Mutating a minibinder against a yeast ribosomal protein/NADH dehydrogenase domain-containing protein

The target is a ribosomal protein/NADH dehydrogenase domain-containing protein from Saccharomycetales, or possibly one domain of it.

Target sequence: MIKDLAQALPRHNKLLRQITRLNIIAGTPETAFKFGPELKKLEVVIYSKNILAHGAGLKKFWKLNLPTLKFHNDDVDFVVTRVRPTKREDFDKIPLEVRLHQENGKMQKVDCTNKDNESILREVVEMMNAKLVAEKDIPTLYRYEHQKPVAEAEAEAL

Starting binder: MKEERKKYLELRKEILEKKIEVYKLIMKKMPKSMNKKYEKDGLFIENDPGWFAKLLGSIFYKTNGKRNLEELKEDLKEVEKELKELE

Predicted starting complex, target first:
């Protein structure tokens, strides 16, 4: 019994870190949304390199919000389109936007220049009339008390 | 002893179930084609449909020891069998 428990603990810790990462992706009641059937593809258009301040919020949206949205929207295609100019004088041509491609072929845009990720999420949700995912539908695998502080710290760090 | 073992197995069962769910998500969402690269209007463009599958794969392969779906299902079956024996 004691020997079996000692052998299990290393595997247990590894799996609990796995759970923590998956819970961060699954999100919270404030960040998890489900789109209606009209949305076919969500496209993030962002510069490939040279992170500028006016695009920092969109990069955060891609890294922090997009995984949660994809997790809850299996039927929506989420694409990241990275752009760089072929010539230096063309830096002004780089769009920083979210494109919302609908089943009927219509496309709507959210301009993301100088917006934080929370504002971008709000505009996307409003534009597509997305619905909150109920807390009951946001999976949670954490059942071990000593892992709660780690999960909270990792969510805060994102 | 039996109670501690049962609690451990219930947690491991839950983790395995979630891992299988995420693995199936990765496989379902793995793009058939790779990134597209092209030039348009003075811009070099890379269209990446696979970013999410790469994110989930990184989580699985770095921390999971590269177990495939069938191995995860076998692990779950063994846990369920032992839980039943402890009932």
């Amino acid at each position: 019994m004691i020997k079996d428990l000692a052998q299990a603990l290393p595997r247990h810790n590894k799996l609990l870190r796995q759970i923590t990462r998956l819970n961060i992706i699954a999100g919270t009641p404030e960040t998890a949304f489900k789109f209606g059937p009209e949305l076919k593809k969500l496209e993030v258009v962002i510069y490939s390199k040279n992170i500028l301040a006016h695009g920092a919020g969109l990069k955060k949206f891609w890294k922090l919000n997009l995984p949660t949205l994809k997790f809850h929207n299996d039927d929506v295609d989420f694409v990241v389109t990275r752009v760089r100019p072929t010539k230096r004088e063309d830096f002004d041509k780089i769009p920083l936007e979210v494109r919302l491609h609908q089943e009927n072929g219509k496309m709507q845009k959210v301009d993301c220049t100088n917006k934080d990720n929370e504002s971008i999420l709000r505009e996307v949700v409003e534009m597509m009339n997305a619905k909150l995912v109920a807390e009951k539908d946001i999976p949670t695998l954490y059942r071990y008390e000593h892992q709660k502080p780690v999960a909270e710290a990792e969510a805060e760090a994102l | 002893m039996k109670e501690e073992r049962k609690k451990y197995l219930e947690l491991r069962k839950e983790i395995l179930e979630k891992k299988i769910e995420v693995y199936k998500l990765i496989m379902k969402k793995m793009p058939k084609s790779m990134n597209k690269k092209y030039e348009k209007d003075g811009l070099f463009i890379e269209n990446d449909p696979g970013w999410f599958a790469k994110l989930l794969g990184s989580i699985f392969y770095k921390t999971n020891g590269k177990r495939n779906l069938e191995e995860l299902k076998e692990d779950l079956k063994e846990v369920e069998k032992e839980l039943k024996e402890l009932e």

All structures here are computed, and every verdict on binding comes from a prediction of the interface, with nothing measured.

1. The first variant combines I15R, D48H and I59M, and is predicted to bind worse than the starting design. On the binder's second strand, His48 keeps the backbone hydrogen bond to target Val80 but lacks the salt bridge that Asp48 makes with target Arg82. The first helix gains Arg15, which touches target Leu9 but sits near the like charge of target Arg11. In the second helix, Met59 trades side-chain packing against target Gln18 for Leu22. The binder settles differently, and its Glu46 also loses a salt bridge to Arg82. Poorer charge matching is a plausible cause, though the mutations cannot be judged separately.

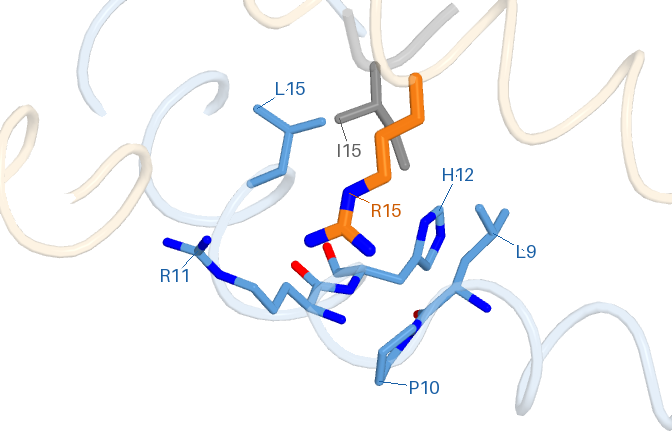
I15R near target Leu9, Arg11 and Leu15, with the old binder overlaid on the new pose, the old side chain gray, the new one orange and target residues blue. The close-ups each come from a single predicted structure, whose polar contacts are dashed; the text follows the consensus of the predictions, so the two can differ.

2. F44Q, on the second strand, is predicted to diminish binding. Binder Phe44 lies against target Arg84 and Thr86 while its backbone pairs with Arg84. Glutamine keeps these contacts and adds a hydrogen bond to Arg84, and a few helix contacts change elsewhere. The result suggests that a flat ring against the arginine is worth more than the extra polar bond.

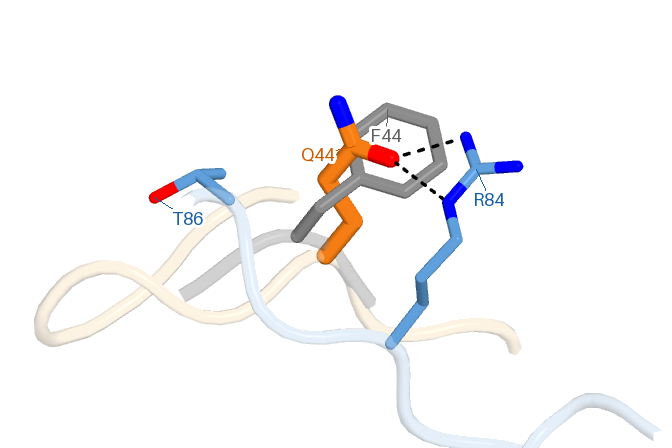
F44Q beside target Arg84 and Thr86.

3. N47S with N68T leaves predicted affinity about the same. Binder Asn47, on the second strand, hydrogen-bonds to target Thr81, whereas the shorter serine only grazes Val79, Val80 and Thr81. Binder position 68 lies in a loop and stays clear of the target in both forms. The salt bridge from binder Glu46 to target Arg82 also disappears, so neither it nor the Thr81 bond appears essential.

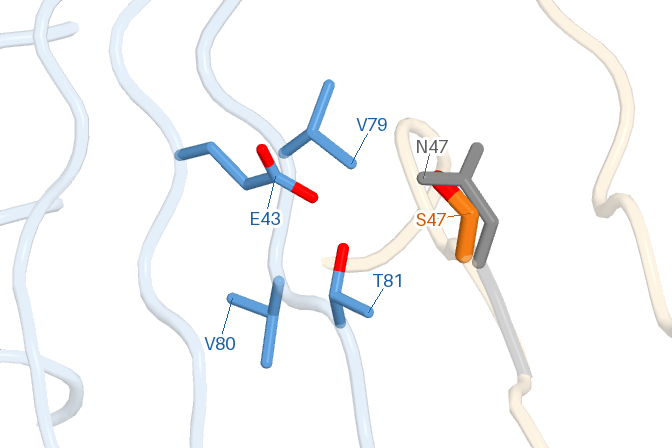
N47S near target Val79, Val80 and Thr81.

4. D48F brings a large predicted loss. Binder Asp48 pairs its backbone with target Val80 and its charge with target Arg82. With phenylalanine there, the complex cannot be modelled reliably, so the new contacts are unknown. Losing the negative charge, as in the first variant, probably contributes, and the bulky ring may add to the cost.

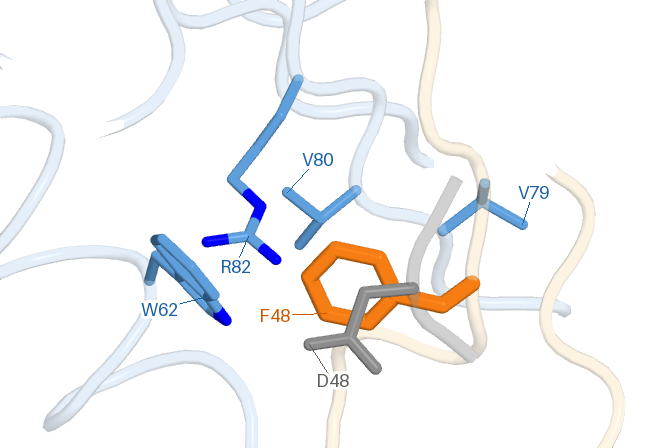
D48F with target Trp62, Val80 and Arg82.

5. P49N is predicted to boost binding, and this variant becomes the running best. Binder position 49 is in the loop between the second strand and second helix. Proline brushes target Phe78 and Val79, and asparagine does little more, adding a faint contact with Asp77. Farther away, binder Leu11, Val22 and Leu25 gain contacts with target Leu5, Ile19 and Leu141, respectively. The local contacts do not explain the gain, although removing proline's backbone constraint may let the binder seat more closely.

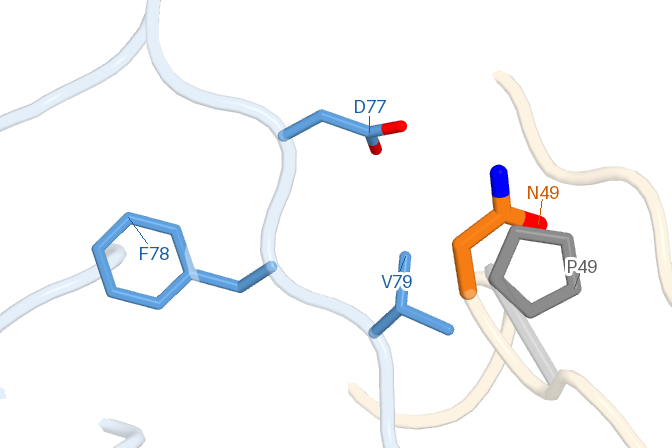
P49N beside target Asp77, Phe78 and Val79.

6. Predicted affinity falls when V22A, E46Y and D48Q are added to the running best. In the binder's first helix, Val22 rests against target Leu15 and Ile19, while the smaller alanine only skims Leu22 and Leu141. Binder Tyr46 and Gln48 preserve the backbone pairing of the strands, and Gln48 reaches target Trp62, but neither can form a salt bridge with target Arg82. Lost charge and lost hydrophobic contact could both be responsible.

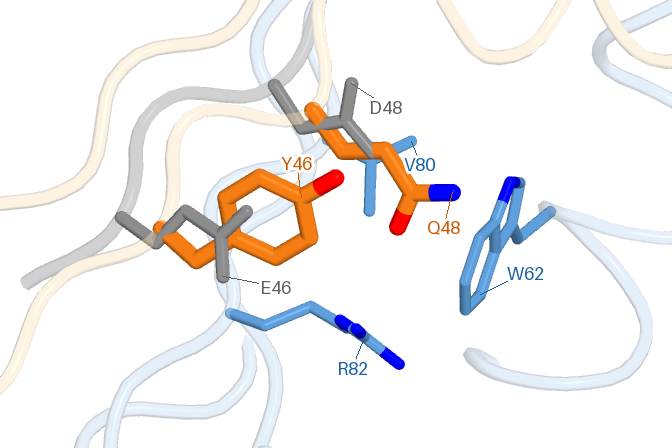
D48Q and E46Y near target Trp62, Val80 and Arg82.

7. W51E is expected to hurt badly. Trp51, in the binder's second helix, nestles among target Leu66, Pro67, Lys70, Phe78 and Val80 and hydrogen-bonds to the Phe78 backbone. Glutamate instead touches target Trp62 and forms a salt bridge with Arg82. The binder moves, and its first helix loses contacts with target Leu141 while gaining others. A new salt bridge appears to be a poor exchange for a large ring anchored in a mostly nonpolar site.

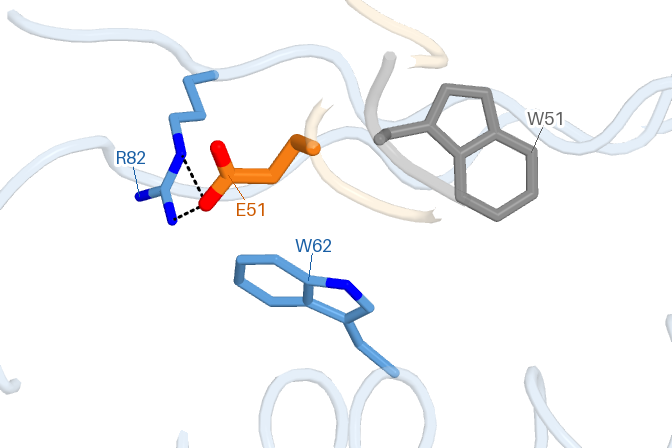
W51E with target Trp62 and Arg82, the old binder overlaid on the new pose.

8. K18E, F44Y and T63V together give a predicted gain, and all are carried into the running best. In the first helix, binder Glu18 keeps lysine's contacts with target Leu15 and Ile19 but leaves Leu141 for Arg143, whose positive charge should suit an acid. Binder Tyr44 retains a ring against target Arg84. In the second helix, binder Thr63 has no lasting contact at this stage, whereas the similarly sized but nonpolar valine meets target Leu15 and Gln18. Any of these mutations may contribute, since none is tested alone.

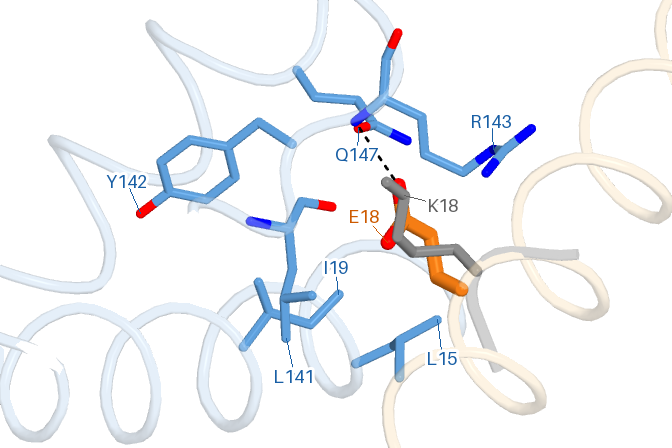
K18E among target Leu15, Ile19, Leu141 and Arg143.

9. The variant with E4F, L25R and N47Y is predicted to bind worse. Binder Leu25, in the first helix, lies against the hydrophobic target residues Phe71 and Leu141. Arginine gives these up to touch Leu22 and hydrogen-bond to Asn23. Binder Phe4 touches target Ile2 just as glutamate does, and binder Tyr47 exchanges the hydrogen bond to target Thr81 for contact with Val79. New polar bonds from binder Glu14 and Glu18 do not offset the loss. Placing a charge in a nonpolar patch is a likely cause, though it is not isolated.

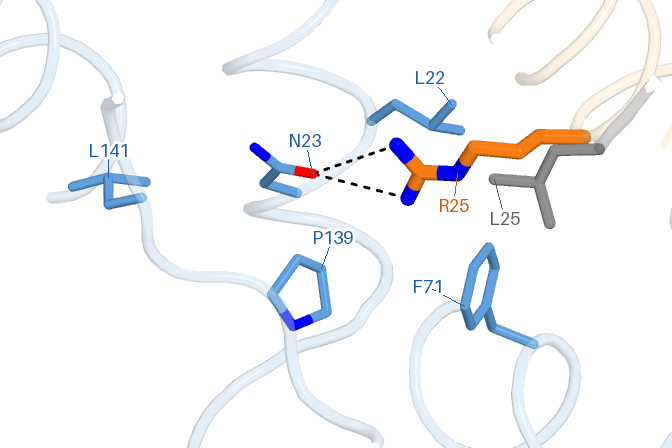
L25R near target Leu22, Asn23, Phe71 and Leu141.

10. I26L makes no appreciable difference to predicted binding and is not kept. Both isomers reach target Leu22 from the binder's first helix, so this contact seems indifferent to where the side chain branches.

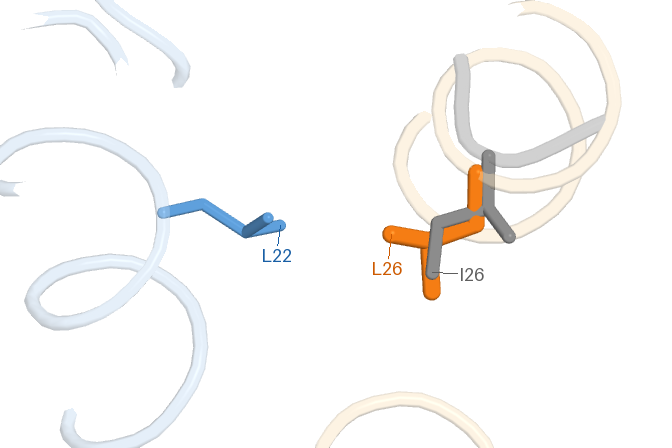
I26L beside target Leu22.

11. With I45L, predicted affinity again holds steady, and the running best stands. On the binder's second strand, isoleucine lightly touches target Thr81, Arg82 and Val83, while leucine sits more firmly against Thr81. Binder Glu18 and Asn49 also pick up contacts with target His12 and Val79, respectively. Additional contacts do not necessarily improve a prediction.

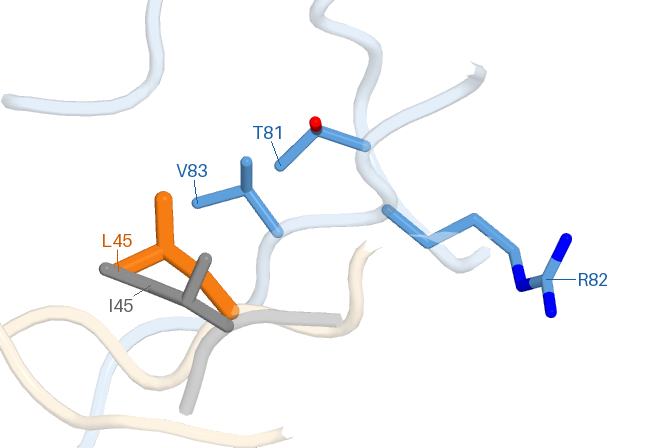
I45L alongside target Thr81, Arg82 and Val83.

12. L56A is predicted to diminish binding sharply. Leu56, in the binder's second helix, has only glancing contact with target Leu22 and Ile25, and alanine has none that persists. That seems too little to explain the result. However, binder Phe52, Ser58 and Lys62 also lose contacts with target Phe71, Arg21 and Gln18, respectively. The leucine may therefore support the helix in the position its neighbours need.

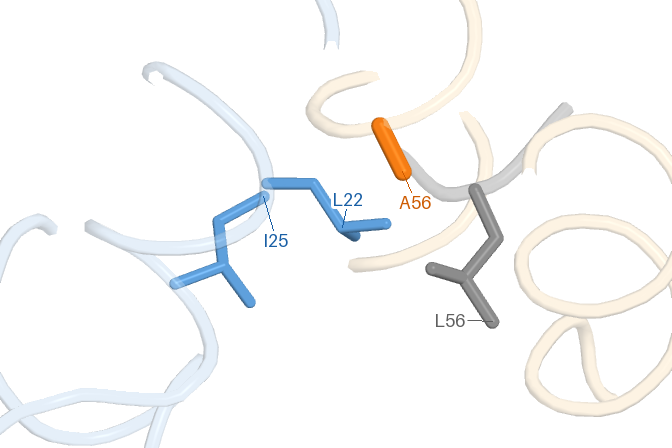
L56A near target Leu22 and Ile25.

13. E21D with L43Y is expected to help, and both mutations join the running best. In the first helix, the shorter binder Asp21 keeps the salt bridge to target Arg143 while giving up glutamate's packing against it. On the second strand, binder Tyr43 retains leucine's contacts with target Val83 and Pro85 and extends to Ile94. Binder Glu18 also gains a hydrogen bond to target His12. Fuller coverage of the hydrophobic patch is a reasonable explanation, but the credit belongs to the pair.

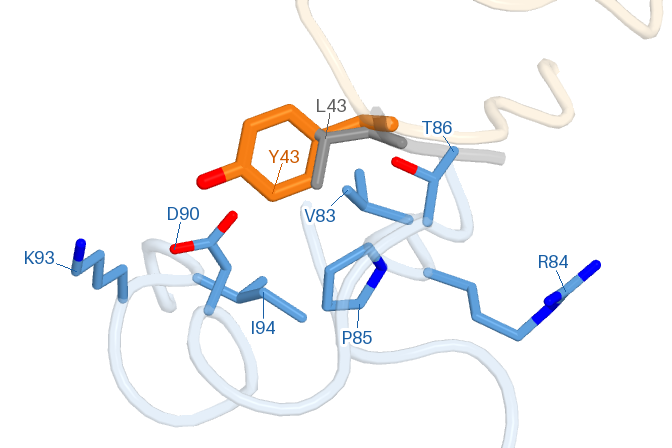
L43Y with target Val83, Pro85 and Ile94.

14. Predicted affinity falls steeply with L11V and F52I. In the first helix, binder Leu11 spans target Leu5, Ala8, Leu9 and His12, but valine reaches only the leucines. In the second helix, binder Phe52 covers target Ile25, Pro67, Lys70 and Phe71, of which isoleucine retains only Pro67. Binder Trp51 also loses touch with target Lys70, and binder Glu18 with target His12. Both replacements remain hydrophobic, which suggests that size and shape matter at one or both sites.

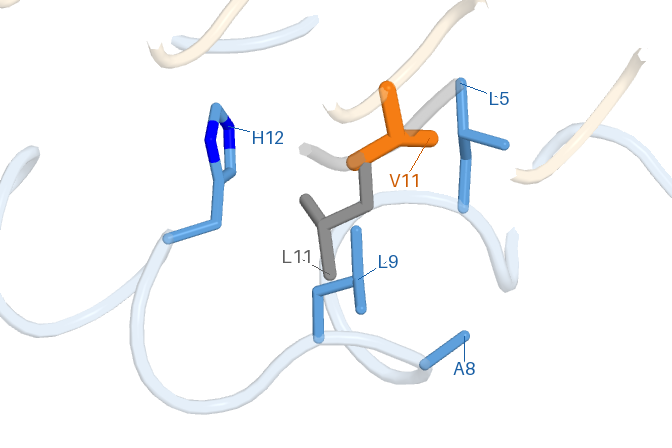
L11V near target Leu5, Ala8, Leu9 and His12.

15. F60L is predicted to be neutral and is set aside. Neither side chain at this position in the binder's second helix makes lasting contact with the target, consistent with the lack of effect.

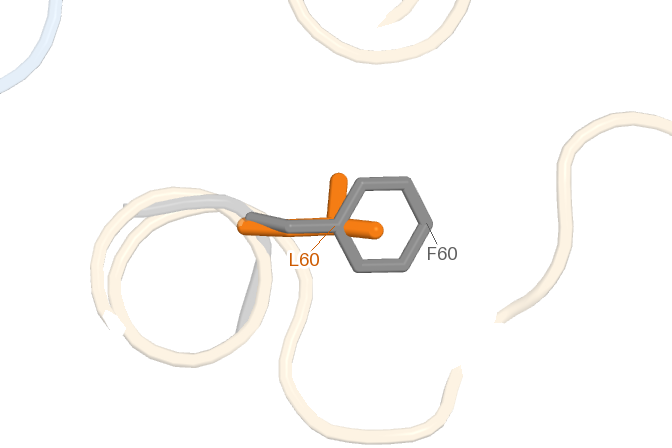
F60L, with no target residue near enough to show.

16. K29W and Y44W together are predicted to bind much worse. In the first helix, binder Lys29 forms a salt bridge with target Asp74 and a hydrogen bond to the backbone of target Phe71. Tryptophan touches both residues and Lys70, but makes neither bond. Binder Trp44 stays paired with target Arg84 yet loses contact with Thr86. The lost polar bonds, a poorer fit of the larger ring at position 44, or both could account for the drop.

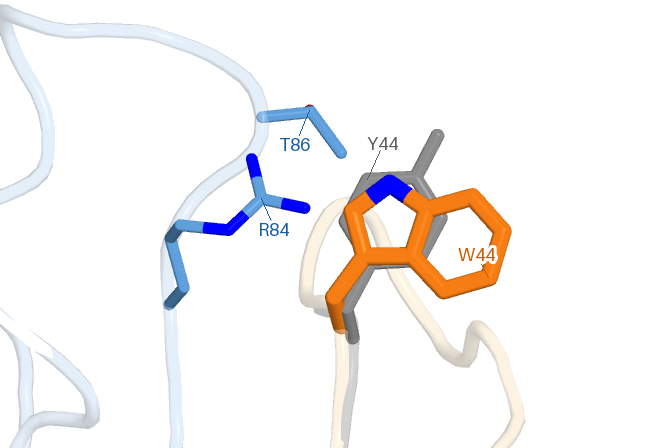
Y44W beside target Arg84 and Thr86.

The best design overall is variant 13, which carries K18E, E21D, L43Y, F44Y, P49N and T63V. It is predicted to bind far better than the starting design, and its interface is modelled with confidence.

Final binder: MKEERKKYLELRKEILEEKIDVYKLIMKKMPKSMNKKYEKDGYYIENDNGWFAKLLGSIFYKVNGKRNLEELKEDLKEVEKELKELE

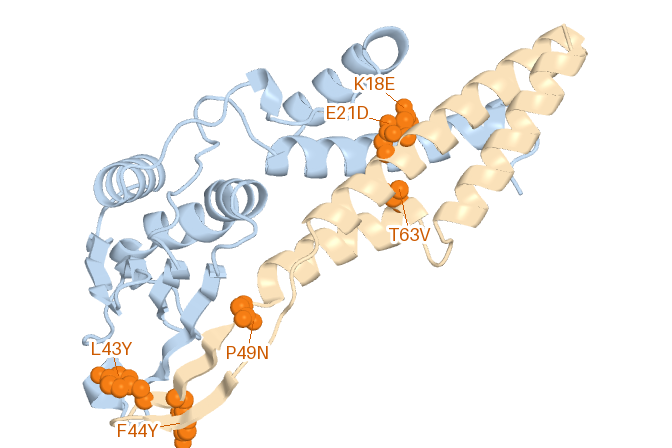
The final complex, with the target pale blue, the binder pale orange and the side chains that differ from the start as orange spheres.

Against this target, the predictions favor a binder strand paired with the backbone from target Val80 to Thr86, with helices covering the nearby hydrophobic surfaces. Along the binder's strand, they favor Asp48 facing target Arg82, since every variant that replaces it is predicted to bind worse. Position 44 suits phenylalanine or tyrosine against target Arg84, and asparagine is preferred to proline at loop position 49.

In the binder's helices, single mutations show the value of the large ring of Trp51, beside target Leu66 and Phe78, and of the bulk of Leu56. Combined mutations give less certain support to full-sized hydrophobic side chains at binder Leu11, Val22, Leu25, Tyr43, Phe52 and Val63. The same caution applies to the acids at binder positions 18 and 21, near target His12 and Arg143, and to binder Lys29 opposite target Asp74.

Binder positions 26, 45, 47, 60 and 68 tolerate the conservative changes tried. The predictions argue against shrinking hydrophobic anchors, putting charges into nonpolar patches, placing positive side chains near the target's arginines, and trading a well-seated ring for an extra polar bond.